# Substitutions in a nanobody against a YdhG-like protein

## The starting design

The starting design is a 118-residue nanobody modelled against a YdhG-like domain-containing protein from Actinomycetes, where it lies across a helix and the loop that follows. A model that predicts structures supplies every pose and binding outcome here, and nothing is measured.

Target sequence: MATVDEFLDSLSPREHRAKLEEILNWVARTWPEMELVVKWNQPMFLHHGTFIIGFSAFPKNIAVAPEPALIDRMRGDIEASGYTTTQRLFRIGWTDPIDYSLLTRIIETQISEKATVTTLWRP

Starting nanobody: EVQLVESGGGLVQPGRSLTLSCAASGFKVSDYETGWYRQAPGKQRELVAAIYSGGTEYADSVKGRFTISRDNAKNSIYLQMNSLRPEDTALYYCARITISGDRARFVWGQGTQVTVSS

Folding the sequences together gives this model.
Amino acid sequence: MATVDEFLDSLSPREHRAKLEEILNWVARTWPEMELVVKWNQPMFLHHGTFIIGFSAFPKNIAVAPEPALIDRMRGDIEASGYTTTQRLFRIGWTDPIDYSLLTRIIETQISEKATVTTLWRP
Amino acid sequence: EVQLVESGGGLVQPGRSLTLSCAASGFKVSDYETGWYRQAPGKQRELVAAIYSGGTEYADSVKGRFTISRDNAKNSIYLQMNSLRPEDTALYYCARITISGDRARFVWGQGTQVTVSS
């Protein structure tokens, strides 16, 4: 079983730990009603039991996972911020600036669209 | 007992200014991250501004208009709100914020209402 601290302590180098911790702390501070948990070896934020956004670490980037439906709708905005996308995630390089305005739009869109969802994932 | 008591809310016209105050007791404001949050009807509580040892943080919607500050001698936190707009209408809360490994923990004040209307 992993905690957020155990997840962060597994990151190397120190700069990767610091960058991902900055993002996690920012999300936690900004949306006080979301719960941060570690599942499947990655930190994720839940709102009333439903998944909003998850983060994972790869050698070259942070992977940000806000569900495929959100990626489909916001791919243009995400790529305009300089991030590459797949069907299920987008990538923030370890030396890329963090686009907090984009992350805000993504998280608020997920919260709004999932306001009545009580299951972990979108039906 | 940790307490946060907000004051300074009221009804103001668009374009005007207002200063919110938060008197803290049971802890020193210099030792903790603190902030202002707001909640409009039908919306979730959102961050307005935070102040901590590393600096300040502002929501995009208030940058350039609002300023958070603290007075360690009076053990108080302030929010200067300039160029107020109707969308700033909300119940404003002062908070002590503790970020631990698993989640943020908050101690909330009772809130002070700000209404921006013609």

Numbering is sequential along each chain and follows no antibody scheme. The binder's Glu33 (CDR1) and Glu57 (CDR2) form salt bridges with target Arg29. In CDR3, Ile97, Ile99, Ala104 and Phe106 rest against target Arg29, Asn25, Ala28 and Pro32, respectively. The framework also takes part: Tyr37 and Trp108 meet target Pro32, Leu47 covers target Thr30, and Gln44 and Asp60 hydrogen-bond to target His47 and Ser101.

Each variant is compared with its parent, the best design so far.

## Leucine in place of Phe106

With leucine in place of Phe106 in CDR3, predicted affinity decreases sharply. The parent's ring lies against target Pro32, whereas the variant cannot be placed reliably. Aromatic rings stack well on proline, an interaction leucine may be unable to replace.

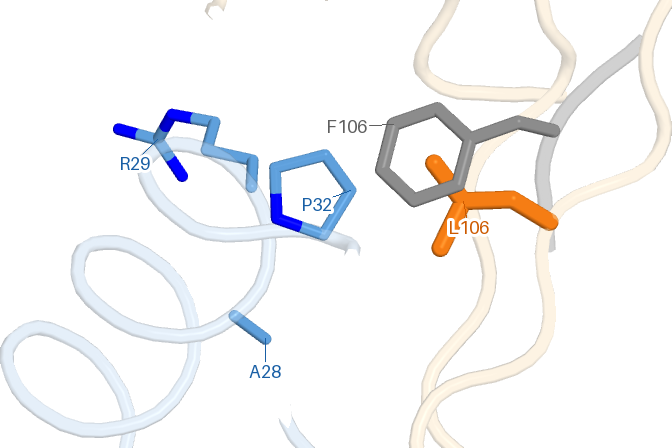
Leucine (orange) in place of Phe106 (gray), with target Ala28, Arg29 and Pro32 (blue). In every panel, a dashed line is a polar contact in that particular model; the text counts only contacts that most of the models share.

## Aspartate in place of Glu57

Predicted affinity increases with aspartate in place of Glu57 in CDR2, and this variant becomes the parent. The salt bridge to target Arg29 survives, a hydrogen bond to target Trp26 goes, and binder Gln44 gains contact with target Glu33. The shorter acid may hold the arginine with less flexibility to give up.

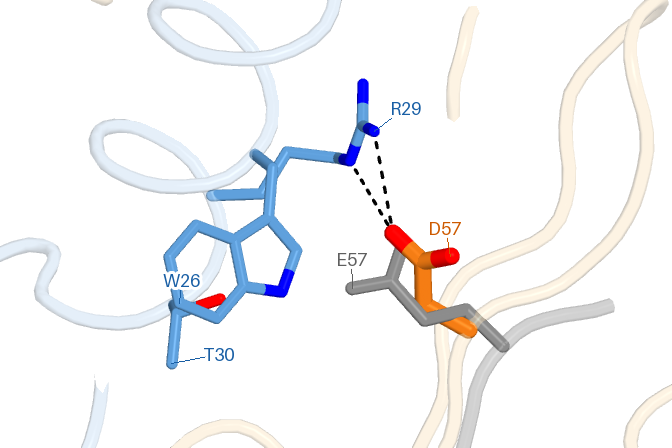
Aspartate in place of Glu57, with target Trp26, Arg29 and Thr30.

## Serine in place of Arg103

Serine in place of Arg103 in CDR3 greatly decreases predicted affinity. In the parent, arginine lies along target Glu35 and forms a salt bridge with it. Serine has neither the reach nor the charge, which may be why no dependable pose emerges.

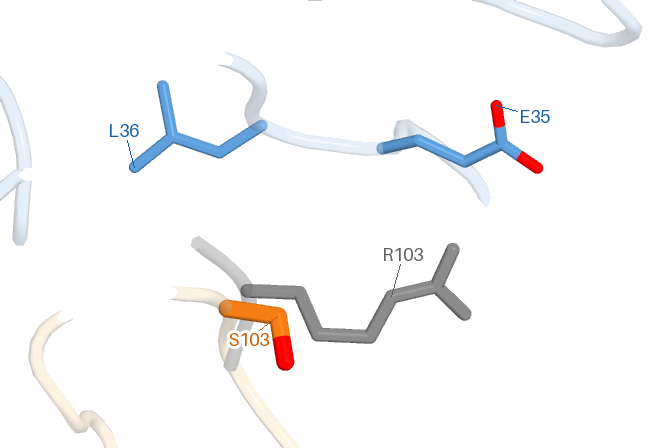
Serine in place of Arg103, with target Glu35 and Leu36.

## Threonine in place of Ile99

Threonine in place of Ile99 in CDR3 brings a large decrease in predicted affinity. Isoleucine rests on target Asn25, while the variant's placement is uncertain. The smaller, more polar threonine probably covers the helix less well.

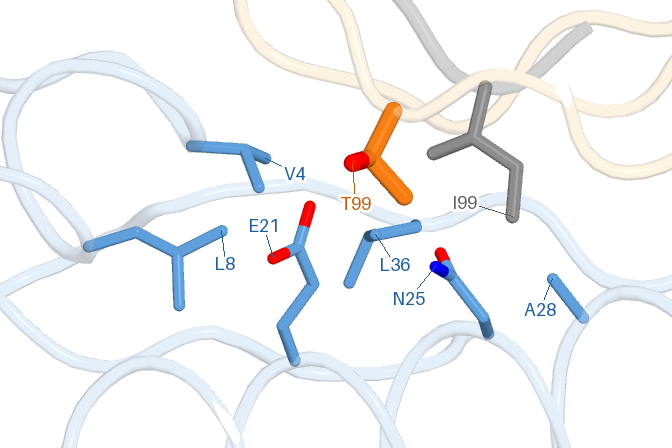
Threonine in place of Ile99, with target Glu21, Asn25 and Ala28.

## Tyrosine in place of Arg103

With tyrosine in place of Arg103, predicted affinity decreases steeply. The model finds no convincing arrangement of the complex. Tyrosine is large but, like serine, cannot form a salt bridge with target Glu35, suggesting that bulk alone does not replace arginine.

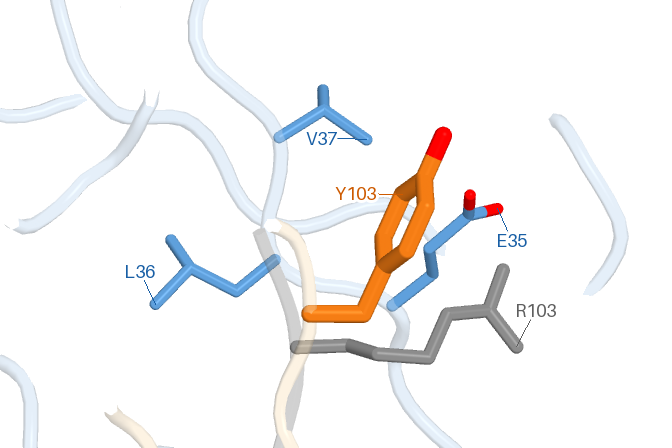
Tyrosine in place of Arg103, with target Glu35, Leu36 and Val37.

## Lysine in place of Tyr52

Lysine in place of Tyr52 in CDR2 decreases predicted affinity. A ring lying against target Arg29 gives way to a positive charge beside it, so repulsion is a likely cause. Framework contacts also shift, bringing binder Glu46 near the similarly charged target Glu108.

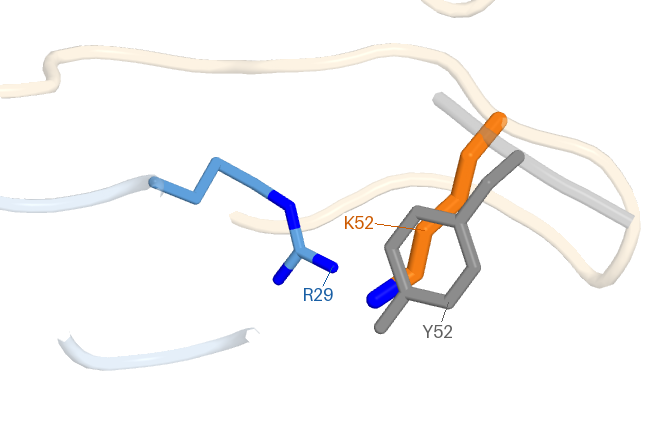
Lysine in place of Tyr52, with target Arg29.

## Aspartate in place of Tyr52

Predicted affinity decreases sharply with aspartate in place of Tyr52, and the pose becomes unreliable. An acid might seem suited to target Arg29, but binder Glu33 and Asp57 already pair with it. Since both charges fare badly, the ring's packing is probably what matters.

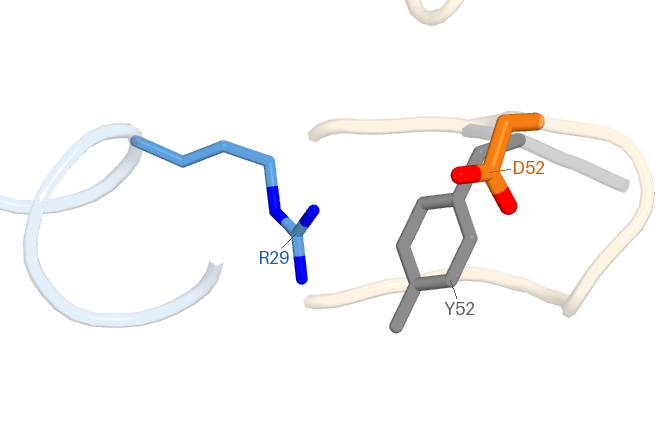
Aspartate in place of Tyr52, with the variant overlaid on the parent's pose beside target Arg29.

## Serine in place of Asp102

With serine in place of Asp102 in CDR3, predicted affinity increases, and the substitution is carried forward. Aspartate only grazes the target's N-terminal residues and the strand at Leu36 and Val37. Serine sits against target Leu24 and hydrogen-bonds to target Asn25, while binder Arg103 gains a hydrogen bond to the backbone of target Leu36. A small, neutral side chain seems to let the loop settle against the helix.

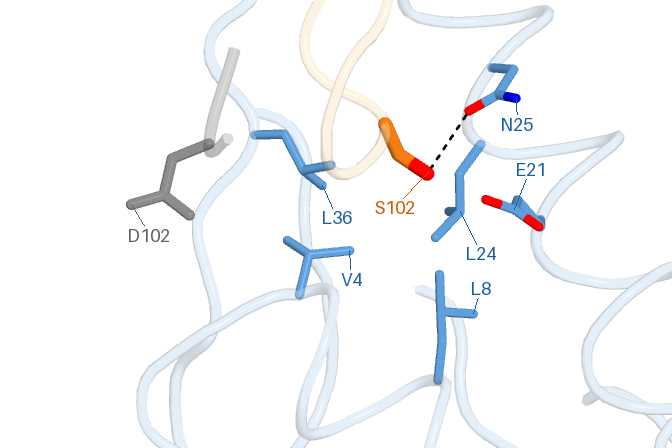
Serine in place of Asp102, with the parent overlaid on the new pose near target Leu24, Asn25 and Leu36.

## Tyrosine in place of Ser102

Tyrosine in place of Ser102 greatly decreases predicted affinity. The ring contacts target Val4, Asp5, Leu8 and Leu36 instead of Leu24 and Asn25. Binder Ile99 also leaves target Asn25, and binder Arg103 loses its hydrogen bond to the target backbone. The new packing apparently comes at the cost of displacing the loop.

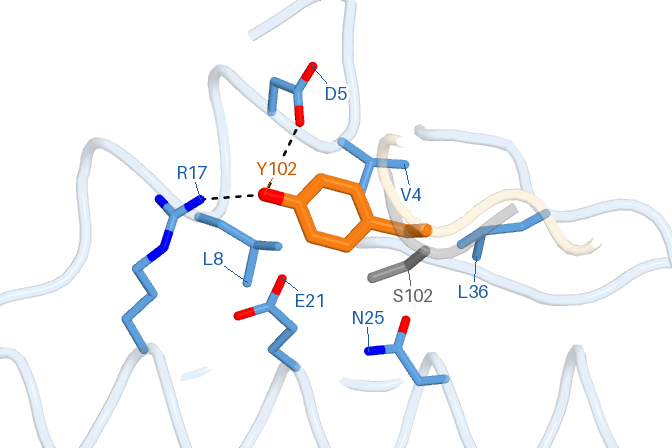
Tyrosine in place of Ser102, with target Val4, Asp5, Leu8 and Leu36.

## Leucine in place of Phe106, on the current parent

Leucine in place of Phe106, now alongside Asp57 and Ser102, decreases predicted affinity by a wide margin. Leucine still touches target Pro32, but binder Gln44 loses its hydrogen bond to target His47. Simple hydrophobic contact seems a poor replacement for an aromatic face.

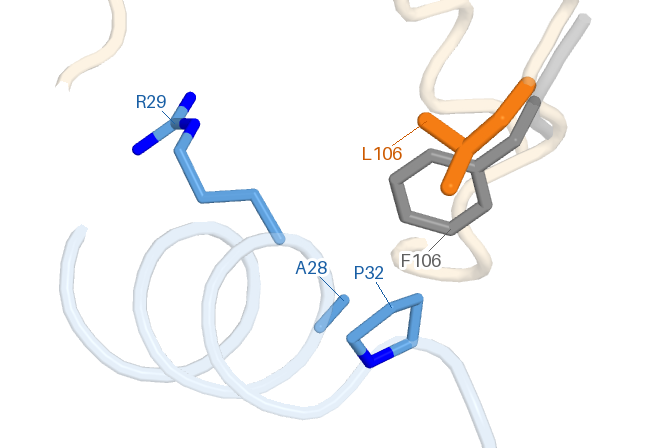
Leucine in place of Phe106, with target Ala28, Arg29 and Pro32.

## Tryptophan in place of Asp57

Predicted affinity decreases with tryptophan in place of Asp57. The indole lies against target Trp26, and binder Leu47 gains contact with target Arg29. This packing apparently does not repay the lost salt bridge to that arginine.

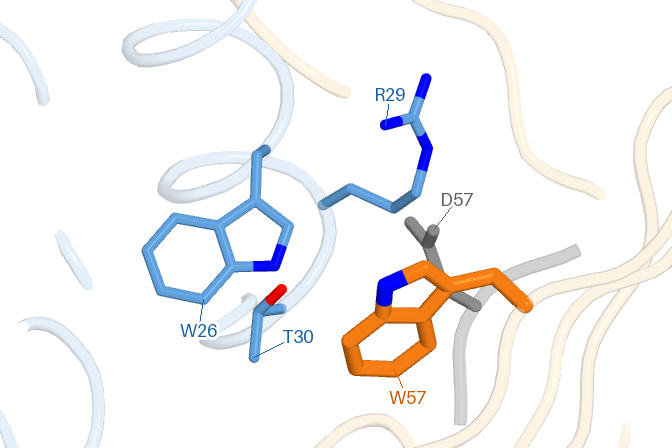
Tryptophan in place of Asp57, with target Trp26, Arg29 and Thr30.

## Tyrosine in place of Ile99

With tyrosine in place of Ile99, predicted affinity decreases. Both side chains touch target Asn25 and Arg29, and tyrosine adds a hydrogen bond to the latter. However, binder Asp60 loses its hydrogen bond to target Ser101, and binder Trp108 leaves target Pro32. The larger residue may shift the framework out of position.

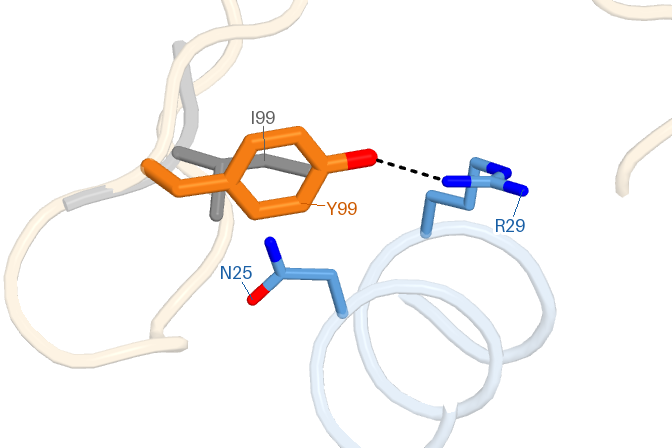
Tyrosine in place of Ile99, with target Asn25 and Arg29.

## Tyrosine in place of Glu33

Tyrosine in place of Glu33 in the binder's CDR1 decreases predicted affinity. The ring keeps contact with target Arg29 but cannot keep the salt bridge. As at position 57, charge pairing seems worth more than aromatic packing.

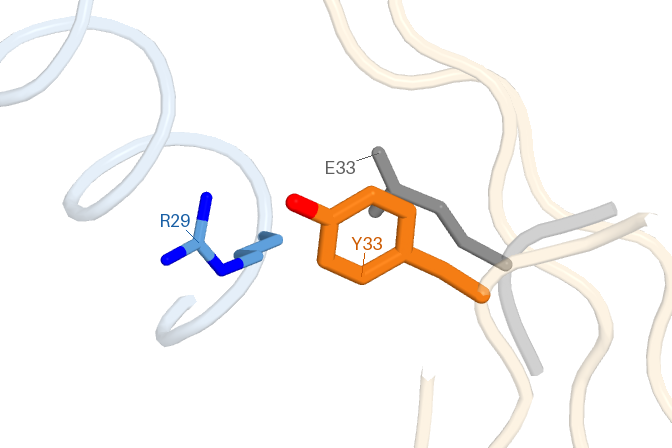
Tyrosine in place of binder Glu33, with target Arg29.

## Leucine in place of Gly101

Predicted affinity is essentially unchanged with leucine in place of Gly101 in CDR3, so the parent stays. Glycine only brushes target Val4, Asp5 and Leu36, while leucine leans on Asp5. A nonpolar group probably gains little against a charged residue.

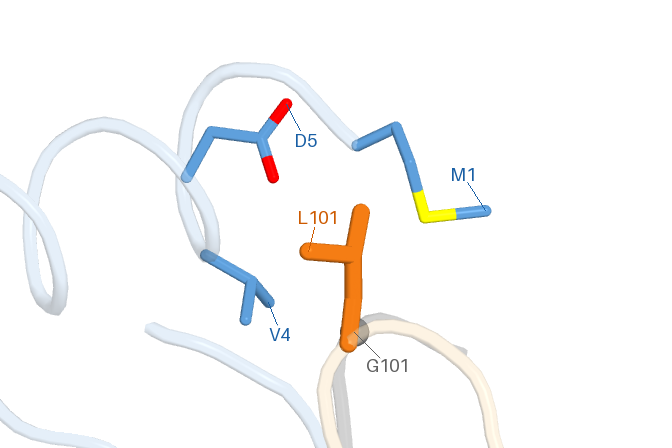
Leucine in place of Gly101, with target Met1, Val4 and Asp5.

## Threonine in place of Arg105

Threonine in place of Arg105 in CDR3 increases predicted affinity, giving a new parent. Neither side chain makes consistent contact with the target, so the contacts do not explain the gain.

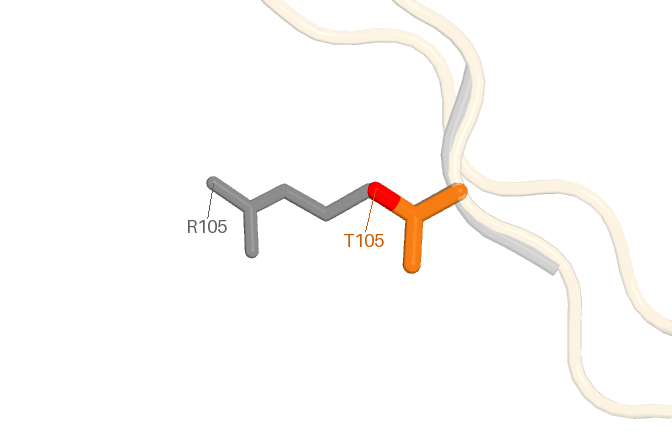
Threonine in place of Arg105, with no target residue near enough to draw.

## Leucine in place of Gly101, alongside Thr105

On this parent, leucine in place of Gly101 leaves predicted affinity about the same and is not kept. Leucine now rests on both target Val4 and Asp5, which glycine only skims. Extra contact with this patch appears to add little.

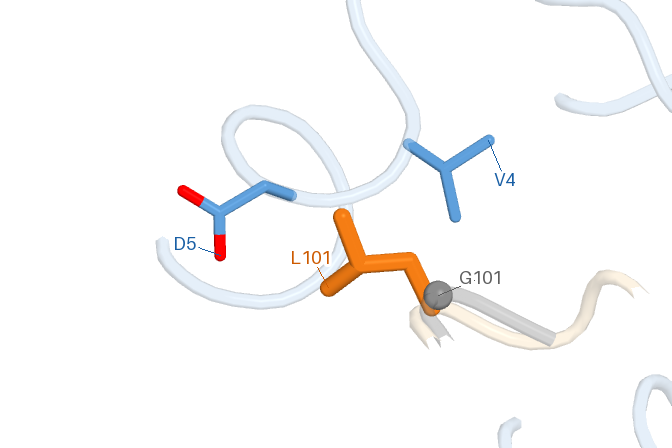
Leucine in place of Gly101, with target Val4 and Asp5.

## Threonine in place of Ser102

With threonine in place of Ser102, predicted affinity decreases sharply. Serine's contacts with target Leu24 and Asn25 give way to a backbone-to-backbone hydrogen bond with target Leu36. Binder Ile97 and Ile99 gain helix contacts, but binder Arg103 and Ala104 lose their hold on target Leu36 and Ala28. One added methyl group may be enough to rearrange the loop.

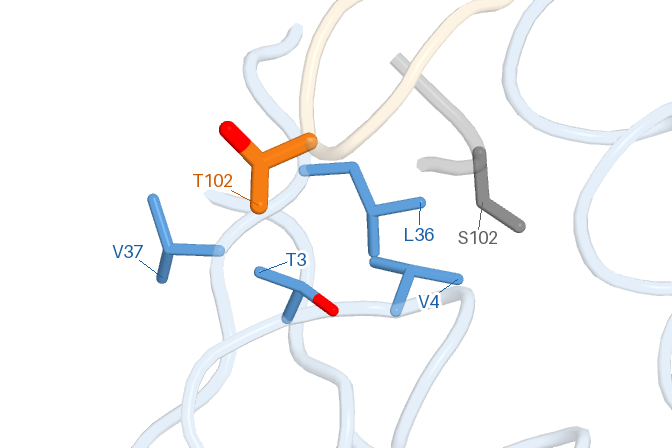
Threonine in place of Ser102, with the parent overlaid on the new pose near target Val4, Leu36 and Val37.

## The resulting design

The best design carries aspartate in place of Glu57, serine in place of Asp102 and threonine in place of Arg105. Its predicted affinity is far higher than the starting design's, although the interface is modelled with only moderate confidence.

Final nanobody: EVQLVESGGGLVQPGRSLTLSCAASGFKVSDYETGWYRQAPGKQRELVAAIYSGGTDYADSVKGRFTISRDNAKNSIYLQMNSLRPEDTALYYCARITISGSRATFVWGQGTQVTVSS

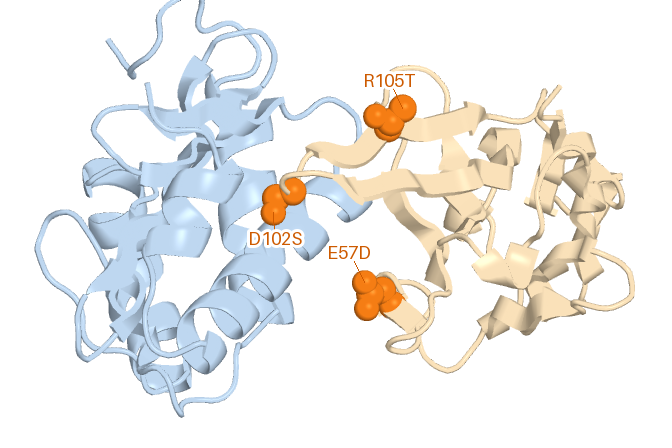
The final complex, with the target pale blue, the binder pale orange and the substituted side chains as orange spheres.

## What this target wants from a binder

The predictions favor surrounding target Arg29 with acids at binder positions 33 and 57, preferably aspartate at 57, and a tyrosine ring at 52. At target Pro32 they favor an aromatic residue at binder position 106, alongside framework Tyr37 and Trp108, which are never varied.

In CDR3, the preferences are a medium-sized hydrophobic residue at 99 against target Asn25, a small serine at 102 against target Leu24 and Asn25, and arginine at 103 reaching toward target Glu35 and Leu36. Position 101 accepts either glycine or leucine, and threonine is preferred to arginine at 105 for no visible reason.

The predictions argue against trading the salt bridges to target Arg29 for rings, putting either charge at binder position 52, or enlarging positions 99 and 102. A new contact should always be weighed against those lost elsewhere in the interface.